# Reading a Binder Interface on Ribonuclease P Protein Component 1

Target: ribonuclease P protein component 1, from unclassified Candidatus Bathyarchaeota (possibly one domain of it).

Target sequence: MTPVTAENINRHELIGLNARVSGGNNKSQKKIKGSIVAETRNTLTLSNGKKEKTVSKGEASFIFNLGGTLVEVKGKTLIGRPEDRVKKKSKRDW

Starting binder sequence: QLPFYATLKSKRQQRGFQRFLDRRRDPDNPNAADLEITLLGHEVRAVVLWDADEGAFRFTASDAGDVDFSRPVVLVLEDDNGNLFFLPLRQ

Backbone model:
């Protein structure tokens, strides 16, 4: 499996990544952080080891810690079933 | 408050990001574009322009003084067509 990077995270497996909610329509969600334990088309579930919280992708931004590099993305870029999203082609032809 | 910079990996991406900025140009300052972004949990408004001396895009943001750049940061932006830009930031 290709290592996860900022350039491939929107088409990479997210389970196991360390993440934090950094913004969004629901300000109470900004405290949510942990490892991603589940993903659906529209949600991510983060676990801090004691509690799990499910967050809508489309209504939040996320900071991923990828080996010490912080990558901040809007969750709208992560919408899609995991199996479909991993097949996604890069939009870098500009 | 200190500016921060991004250099995209290729001239193709630089041209694409320049077109993204062109769509957001301030009519009173045609060499710069205004972006509203979230940076490490801080909502900031950044003025962005090409800085020929640095060979990079220069970001000046009113609230960036609280942002901790001690770790490498990549900001991912999306234009209206779904194109992604990967902006490794530095001071």
């Amino acid at each position: 499996m290709t290592p996860v990077t900022a350039e491939n995270i929107n088409r990479h497996e997210l389970i196991g990544l360390n993440a934090r909610v950094s913004g969004g329509n629901n300000k109470s969600q900004k405290k949510i952080k942990g490892s991603i334990v589940a993903e659906t088309r529209n949600t991510l579930t983060l676990s801090n080891g004691k509690k799990e919280k499910t967050v809508s992708k489309g209504e939040a931004s996320f900071i991923f810690n990828l080996g010490g590099t912080l990558v901040e993305v809007k969750g709208k870029t992560l919408i899609g079933r995991p199996e479909d999203r991993v097949k996604k082609k890069s939009k870098r032809d500009w | 408050q200190l500016p921060f910079y991004a250099t995209l990996k290729s001239k193709r991406q630089q041209r694409g990001f320049q077109r993204f900025l062109d769509r957001r140009r301030d009519p009173d300052n045609p060499n710069a574009a205004d972006l509203e972004i979230t940076l490490l949990g801080h909502e900031v408004r950044a003025v962005v322009l090409w800085d020929a001396d640095e060979g990079a895009f220069r970001f000046t943001a009113s609230d960036a003084g609280d942002v901790d750049f001690s770790r490498p940061v990549v900001l991912v932006l999306e234009d209206d067509n779904g194109n992604l830009f990967f902006l490794p930031l530095r001071q």

The structures and the changes in binding described here are both computed, by a model that scores predicted interfaces, and none is measured.

## Lys9, helix 1 and the end of strand 2

What happens when binder Lys9, in the loop ahead of helix 1, becomes proline? The incumbent, meaning the best design so far, is the starting design.

Prediction: Lys9Pro ranks lower, so the incumbent stays. Lys9 forms a salt bridge with target Glu7, while Pro9 has no steady contact with the target. Binder Gly41 gains a backbone hydrogen bond to target Lys30, but this does not rescue the ranking. A likely reason is that proline has no charge to pair with the glutamate.

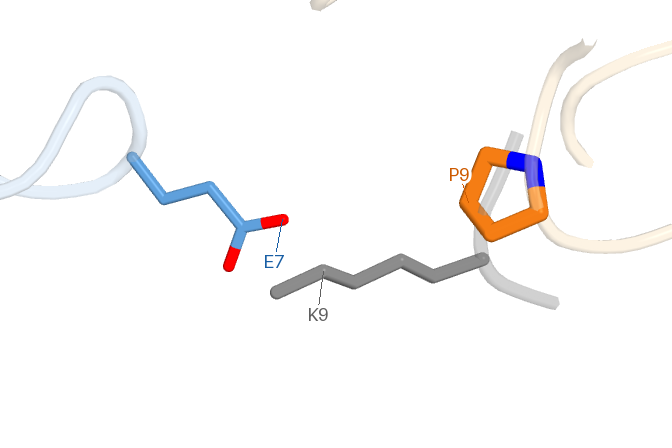
Close-up of Lys9Pro with target Glu7; the old side chain is gray, the new one orange and the target's residue blue. Only one of the repeated predictions is pictured each time, with dashes for its possible hydrogen bonds; some don't hold up in repeat predictions, and the text doesn't count them.

How does the incumbent respond to Leu40Val, in the loop after strand 2?

Prediction: computed binding goes down by a large margin, and the change is dropped. Leu40 lies against target Ile63 and Leu70, and its backbone hydrogen-bonds to target Glu72. With Val40 the model can no longer place the complex confidently, so there are no new contacts to read. Valine is smaller and may fill the hydrophobic patch less well, though that is only an inference.

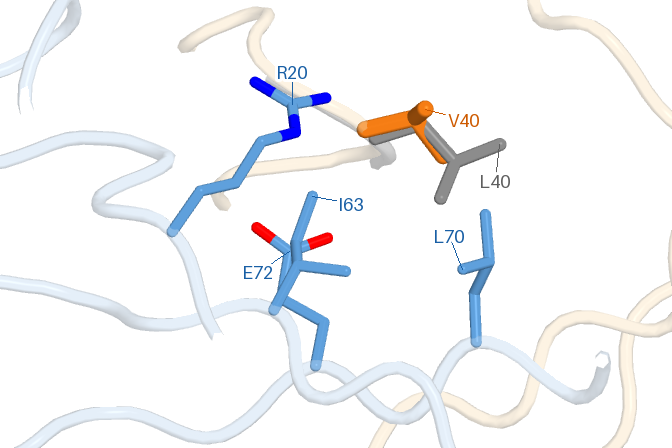
Close-up of Leu40Val with target residues Arg20, Ile63, Leu70 and Glu72.

What does the pair Gln13Tyr/Leu39Asn do, with one change in helix 1 and the other in strand 2?

Prediction: this variant is expected to be a much weaker binder, and the incumbent stands. Gln13 rests against target Trp94, whereas Leu39 only grazes target Glu72. The variant yields no reliable pose. Asparagine puts a polar group where leucine was hydrophobic, which may matter, but the two changes cannot be separated here.

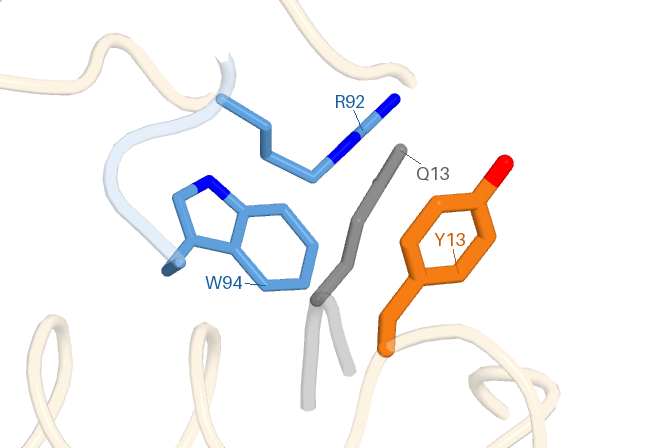
Close-up of Gln13Tyr with target residues Arg92 and Trp94.

## Strand 5 and its neighboring loops

Is Val74Ile, a change in the middle of the interface on strand 5, an improvement by itself?

Prediction: it is computed to be strongly unfavorable, and Val74 is kept. Val74 touches target Ala6 and shares backbone-to-backbone hydrogen bonds with target Leu70 and Glu72. The model gives no trustworthy pose for the isoleucine variant. Isoleucine is only slightly larger and equally hydrophobic, so the contacts do not explain so large a drop.

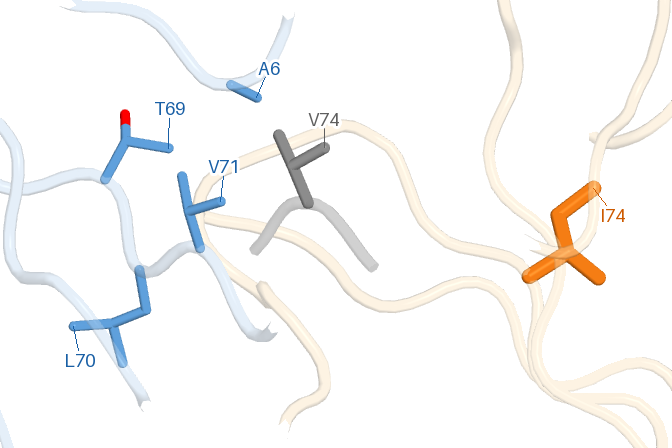
Close-up of Val74Ile, with the variant laid onto the earlier design's pose, and target residues Ala6, Thr69, Leu70 and Val71.

What if the same change arrives in company, as Arg71Asn/Val74Ile/Asn81Lys, with positions 71 and 81 both in loops?

Prediction: together the three changes are predicted to be helpful, and all are carried forward. Asn71 gives up Arg71's hydrogen bond to target Asn65 but stays against target Leu70. Ile74 keeps the contacts of Val74 and adds target Thr69. Lys81 lightly touches target Lys91, where Asn81 had no steady contact. Elsewhere, binder Thr38 now meets target Ser22 and Ser61, and the backbone of Leu40 hydrogen-bonds to Ser22. Ile74's extra bulk may help it reach Thr69, but the gain belongs to the set, since Val74Ile alone fares badly in the starting design.

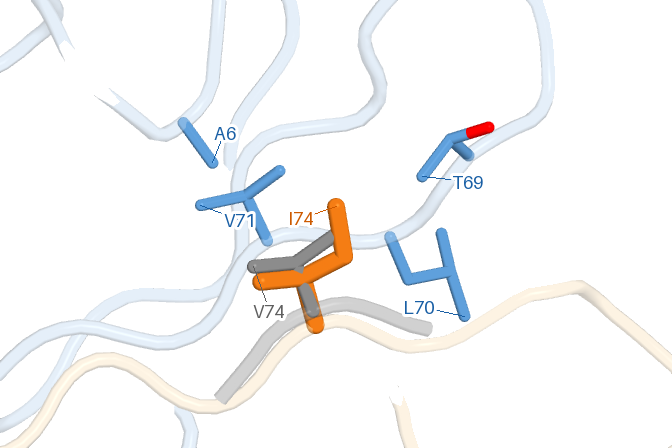
Close-up of Val74Ile with target residues Ala6, Thr69, Leu70 and Val71.

## Strand 6

How does Gly16Ile/Phe86Leu fare, with one change in helix 1 and one in strand 6?

Prediction: the variant ranks lower and is set aside. Leu86 still covers target Ala6 and Glu7, as Phe86 does, and both Ile16 and binder Leu8 now reach target Trp94. Against that, Thr38 loses Ser61, and the backbones of Leu40 and Gly41 lose their hydrogen bonds to Ser22. Those losses may outweigh the new hydrophobic contacts, and neither change can be blamed alone.

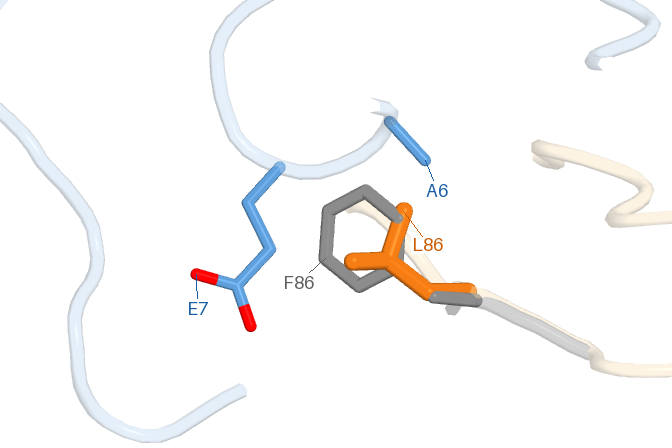
Close-up of Phe86Leu with target residues Ala6 and Glu7.

What does Phe86Pro do as a single change?

Prediction: computed binding goes up, and Pro86 joins the incumbent. It stays against target Ala6 and Glu7 and also touches Trp94. Binder Val76 now meets Ala6, Glu78 hydrogen-bonds to target Thr77, and the backbone of Lys81 hydrogen-bonds to target Lys91. The Lys9 salt bridge with Glu7 disappears, yet the ranking still rises. Proline is smaller than phenylalanine but also nonpolar, which may be enough for this spot.

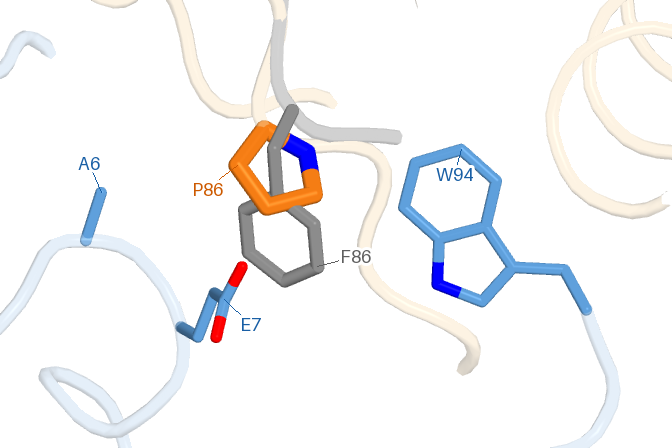
Close-up of Phe86Pro with target residues Ala6, Glu7 and Trp94.

## Strand 2 and the loop that follows

Can the incumbent take Leu39Phe/Gly41Ala?

Prediction: no, the pair is predicted to be very harmful, and both residues revert. Leu39 makes only slight contact with target Ser22 and Glu72, while the backbone of Gly41 hydrogen-bonds to Ser22 and Lys30. The changed design has no dependable pose. Both new side chains are bulkier, so crowding is a plausible cause, though the variant cannot say which one matters more.

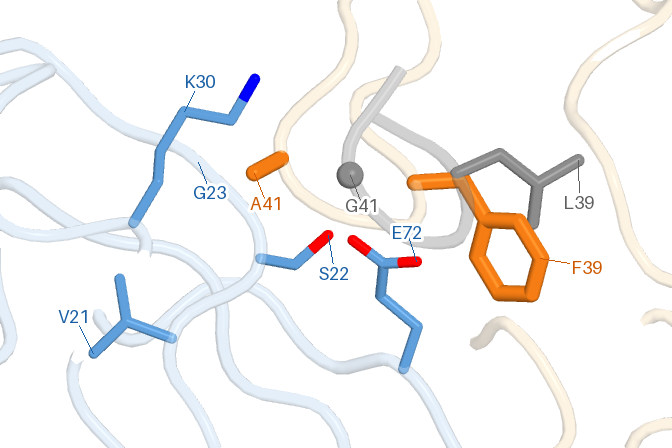
Close-up of Leu39Phe and Gly41Ala, with the variant laid onto the earlier design's pose, and target residues Val21, Ser22, Gly23, Lys30 and Glu72.

Does Leu39His, tried alone, do any better?

Prediction: it ranks far lower than the incumbent, which is unchanged. Here too the model loses confidence in how the partners fit. Histidine is more polar than leucine, which may be part of the problem, but Leu39's faint contacts with the target do not account for a loss this large.

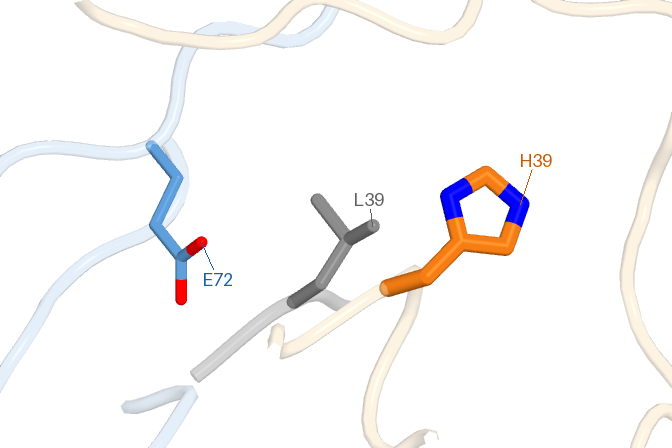
Close-up of Leu39His with target residue Glu72.

## Helix 1, strand 5 and strand 6

What is the effect of Arg12Tyr/Leu84Gln, in helix 1 and strand 6?

Prediction: the variant is expected to be a far weaker binder, so neither change is kept. The direct contacts survive, with Tyr12 against target Trp94 and Gln84 against target Asn10. The losses lie elsewhere: Thr38 moves from Ser22 to Gly23, Gly41's backbone hydrogen bond to Ser22 goes, and so does Glu78's bond to Thr77. Glutamine is polar where leucine is hydrophobic, a possible contributor, but the effects remain joined.

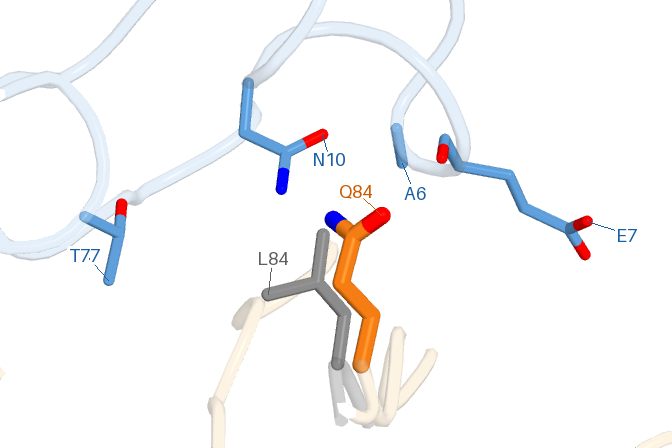
Close-up of Leu84Gln with target residues Ala6, Glu7, Asn10 and Thr77.

What follows from Val73Asp/Leu75Pro/Lys81Gly, two changes in strand 5 and one in the loop beyond it?

Prediction: this is computed to be highly unfavorable, and the incumbent holds. Val73 brushes target Leu70, Leu75 lies against target Glu72, and the backbone of Lys81 hydrogen-bonds to target Lys91. No credible pose emerges for the variant. Asp73 places a negative charge where a hydrophobic side chain sat near Leu70, which may hurt, but three changes at once leave the cause open.

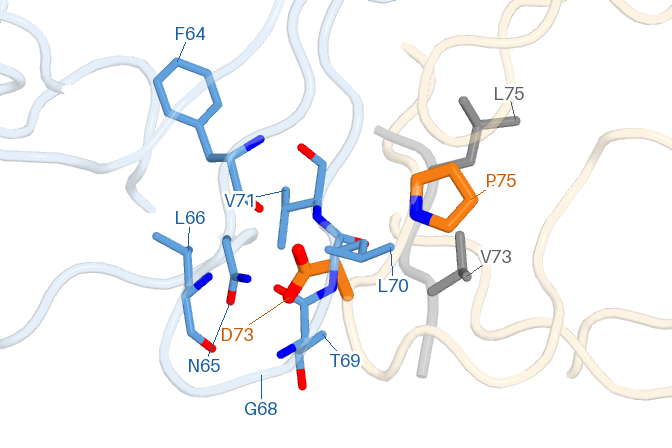
Close-up of Val73Asp and Leu75Pro, with the variant laid onto the earlier design's pose, and target residues Phe64, Asn65, Leu66, Gly68, Thr69, Leu70 and Val71.

How does Leu40Ala/Pro86Phe, which restores the original residue at position 86, compare?

Prediction: computed binding falls sharply, and Leu40 and Pro86 remain. Ala40 keeps the backbone hydrogen bond to Glu72 but loses the contacts with Ile63 and Leu70, as expected of such a small side chain. Phe86 holds Ala6 and Glu7 but not Trp94. The Lys9 salt bridge with Glu7 returns without saving the variant, and Arg12 sits close to target Arg92, a like charge. The drop belongs to the pair.

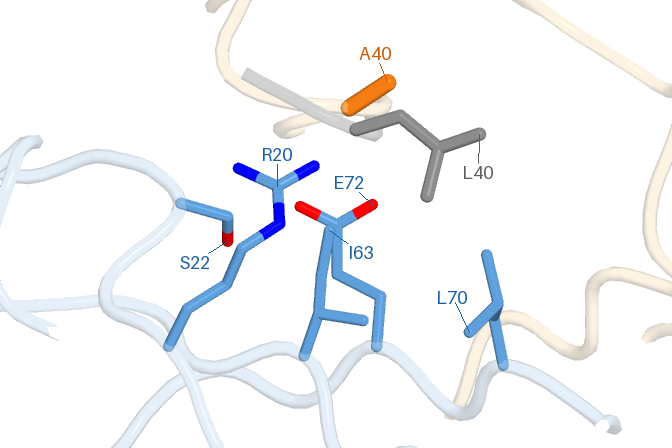
Close-up of Leu40Ala with target residues Arg20, Ser22, Ile63, Leu70 and Glu72.

## Helix 1 and the strands beside it

What do Arg12Glu/Gln13Glu/Glu43Tyr do together, two in helix 1 and one in strand 3?

Prediction: the trio is predicted to be severely harmful and is not adopted. Arg12 and Gln13 both rest against target Trp94, and neither glutamate makes a steady contact. Glu43 skims target Gly23, Gly24 and Lys27, while Tyr43 holds nothing steadily. The whole pose shifts, and Thr38 loses Ser22 and Ser61. Losing cover over Trp94 is a reasonable partial explanation, with no single change isolated.

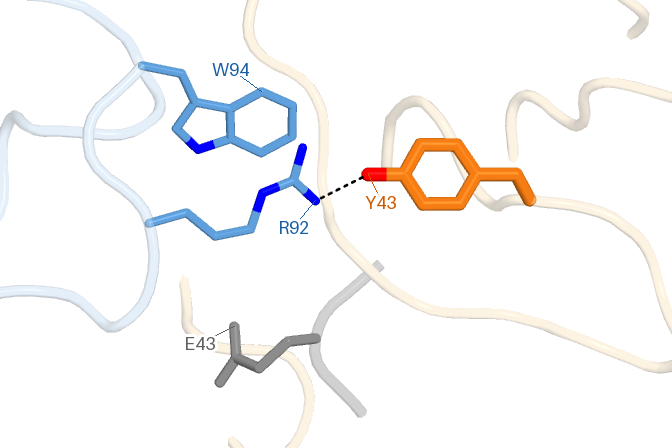
Close-up of Glu43Tyr, with the old binder laid onto the new pose, and target residues Arg92 and Trp94.

What about Gln13Met/Thr38Tyr, in helix 1 and strand 2?

Prediction: the variant ranks higher, and both changes enter the incumbent. Met13 stays against Trp94, as Gln13 does. Thr38 touches Ser22 and Ser61, whereas Tyr38 covers Gly23, Gly24 and Ser61. Binder Asn83 gains Trp94, while Pro86 loses it and Lys81 loses its backbone hydrogen bond to Lys91. Tyrosine's larger aromatic side chain probably covers the glycines better than threonine can.

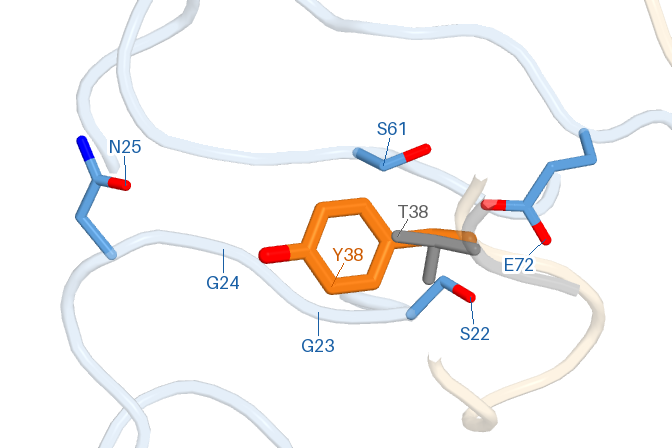
Close-up of Thr38Tyr with target residues Ser22, Gly23, Gly24, Asn25, Ser61 and Glu72.

Where does Gly41Pro/Phe85Tyr leave the design, with changes in the loop after strand 2 and in strand 6?

Prediction: it is expected to be a much weaker binder, and both changes are discarded. The backbone of Gly41 hydrogen-bonds to Ser22 and Lys30, and Phe85 lies against Trp94. The variant's placement is too uncertain to interpret. Proline is bulkier than glycine and may disturb that close backbone contact, but Phe85Tyr could also contribute.

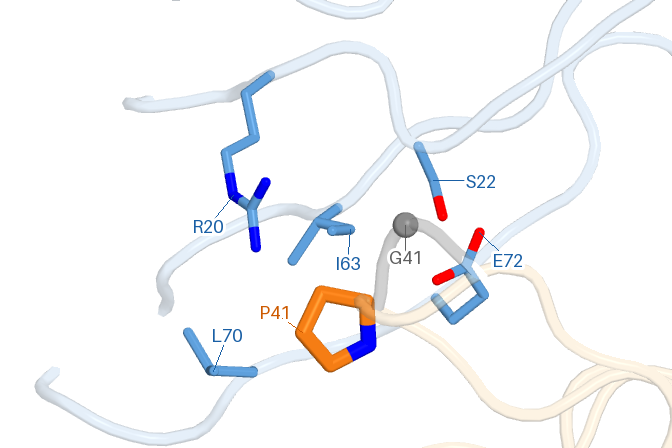
Close-up of Gly41Pro, with the variant laid onto the earlier design's pose, and target residues Arg20, Ser22, Ile63, Leu70 and Glu72.

What does Met13Gln, which undoes one recent change, reveal?

Prediction: it is predicted to be harmless, with a ranking about level, and the incumbent keeps Met13. Gln13 also rests against Trp94, though Asn83 loses its contact there. Since Tyr38 stays in place, this comparison suggests that Thr38Tyr carries most of the earlier gain. Both side chains seem long enough to cover the tryptophan.

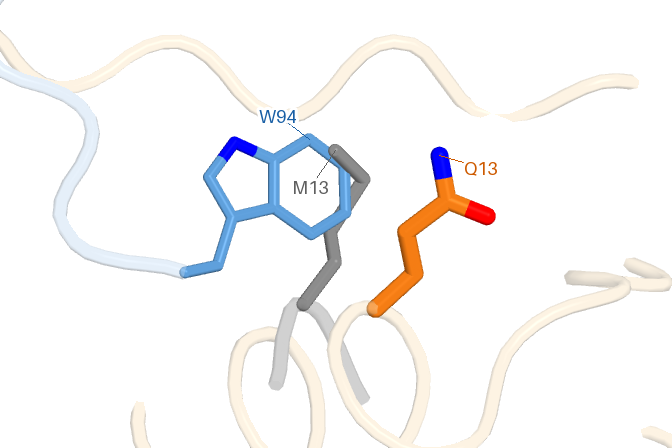
Close-up of Met13Gln with target residue Trp94.

## The loops around strand 5 and after strand 2

Does Leu40Val behave differently now, paired with Lys81Arg?

Prediction: computed binding is essentially unchanged, and the incumbent stays. Val40 keeps Ile63 and the backbone hydrogen bond to Glu72 but loses Leu70 and the bond to Ser22. Arg81 gains a backbone hydrogen bond to Lys91 and a salt bridge with target Asp93. That charge pairing may offset what Val40 gives up, although the changed background could matter as well.

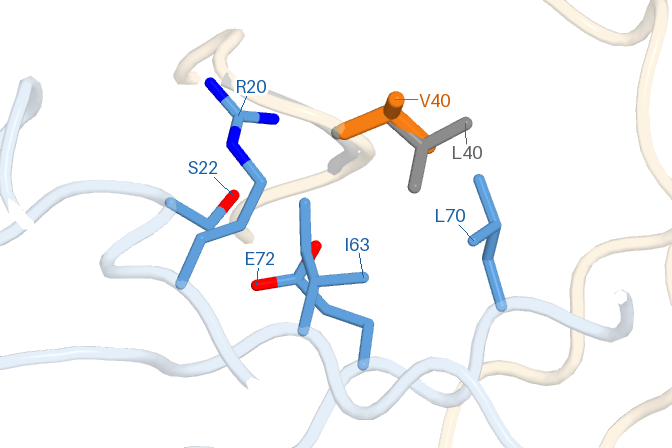
Close-up of Leu40Val with target residues Arg20, Ser22, Ile63, Leu70 and Glu72.

How does Asn71Leu/Pro72Tyr act, in the loop leading into strand 5?

Prediction: the pair is computed to be very unfavorable and goes no further. Asn71 lies against Leu70, while Pro72 touches Thr69 and shares a backbone-to-backbone hydrogen bond with Leu70. The model finds no pose it can trust for the variant. Tyrosine is far bulkier than proline and may not fit there, but the changes are not tested apart.

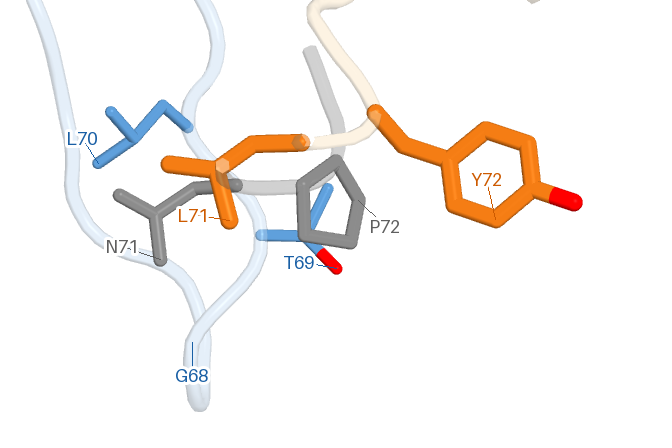
Close-up of Asn71Leu and Pro72Tyr with target residues Gly68, Thr69 and Leu70.

## The whole interface

The incumbent at the end is the best design overall, and it is predicted to bind far better than the start. It carries Gln13Met, Thr38Tyr, Arg71Asn, Val74Ile, Asn81Lys and Phe86Pro.

Final binder sequence: QLPFYATLKSKRMQRGFQRFLDRRRDPDNPNAADLEIYLLGHEVRAVVLWDADEGAFRFTASDAGDVDFSNPVILVLEDDKGNLFPLPLRQ

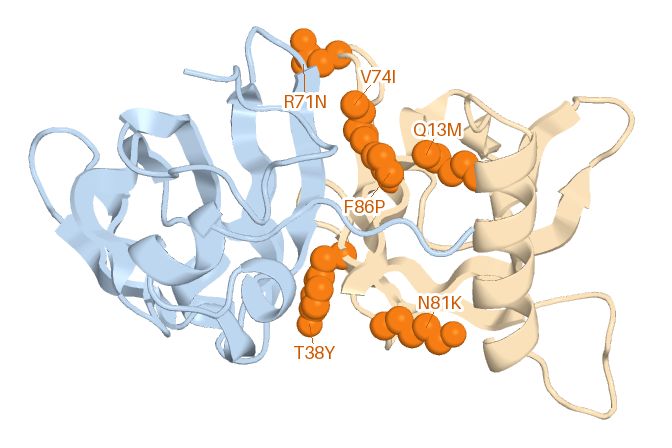
The whole final complex, with the target pale blue, the binder pale orange and the side chains that differ from the start shown as orange spheres.

## What this target wants from a binder

The predictions favor a binder whose strand 5 runs along target Leu70 to Glu72, held by backbone hydrogen bonds from positions 72, 74 and 76. Position 74 wants a hydrophobic side chain, but isoleucine is favored only alongside the changes at 71 and 81. Asn71 and Pro72 are best left alone, since their joint replacement does badly.

Position 38 favors a large aromatic side chain over Gly23, Gly24 and Ser61, the best isolated lesson here along with proline over phenylalanine at 86. Position 39 should stay leucine: histidine fails alone, and asparagine and phenylalanine fail in company. Position 40 wants a hydrophobic side chain that reaches Ile63 and preferably Leu70. Leucine is the safer choice, because valine's outcome depends on its background. Glycine at 41 looks worth keeping, although alanine and proline were each tried only with a second change.

Target Trp94 wants cover from helix 1 and strand 6. Methionine and glutamine serve about equally at 13, while glutamates at 12 and 13 accompany a large loss. Touching Trp94 is not sufficient, as the Tyr12 variant shows. The Lys9 salt bridge with Glu7 looks useful in the starting design but dispensable later.

What to avoid, then, is polar or charged replacement of hydrophobic residues in the strands, added bulk in the tight loops, and trust in any single contact as proof of a better design. Whether any of these designs really binds remains unknown.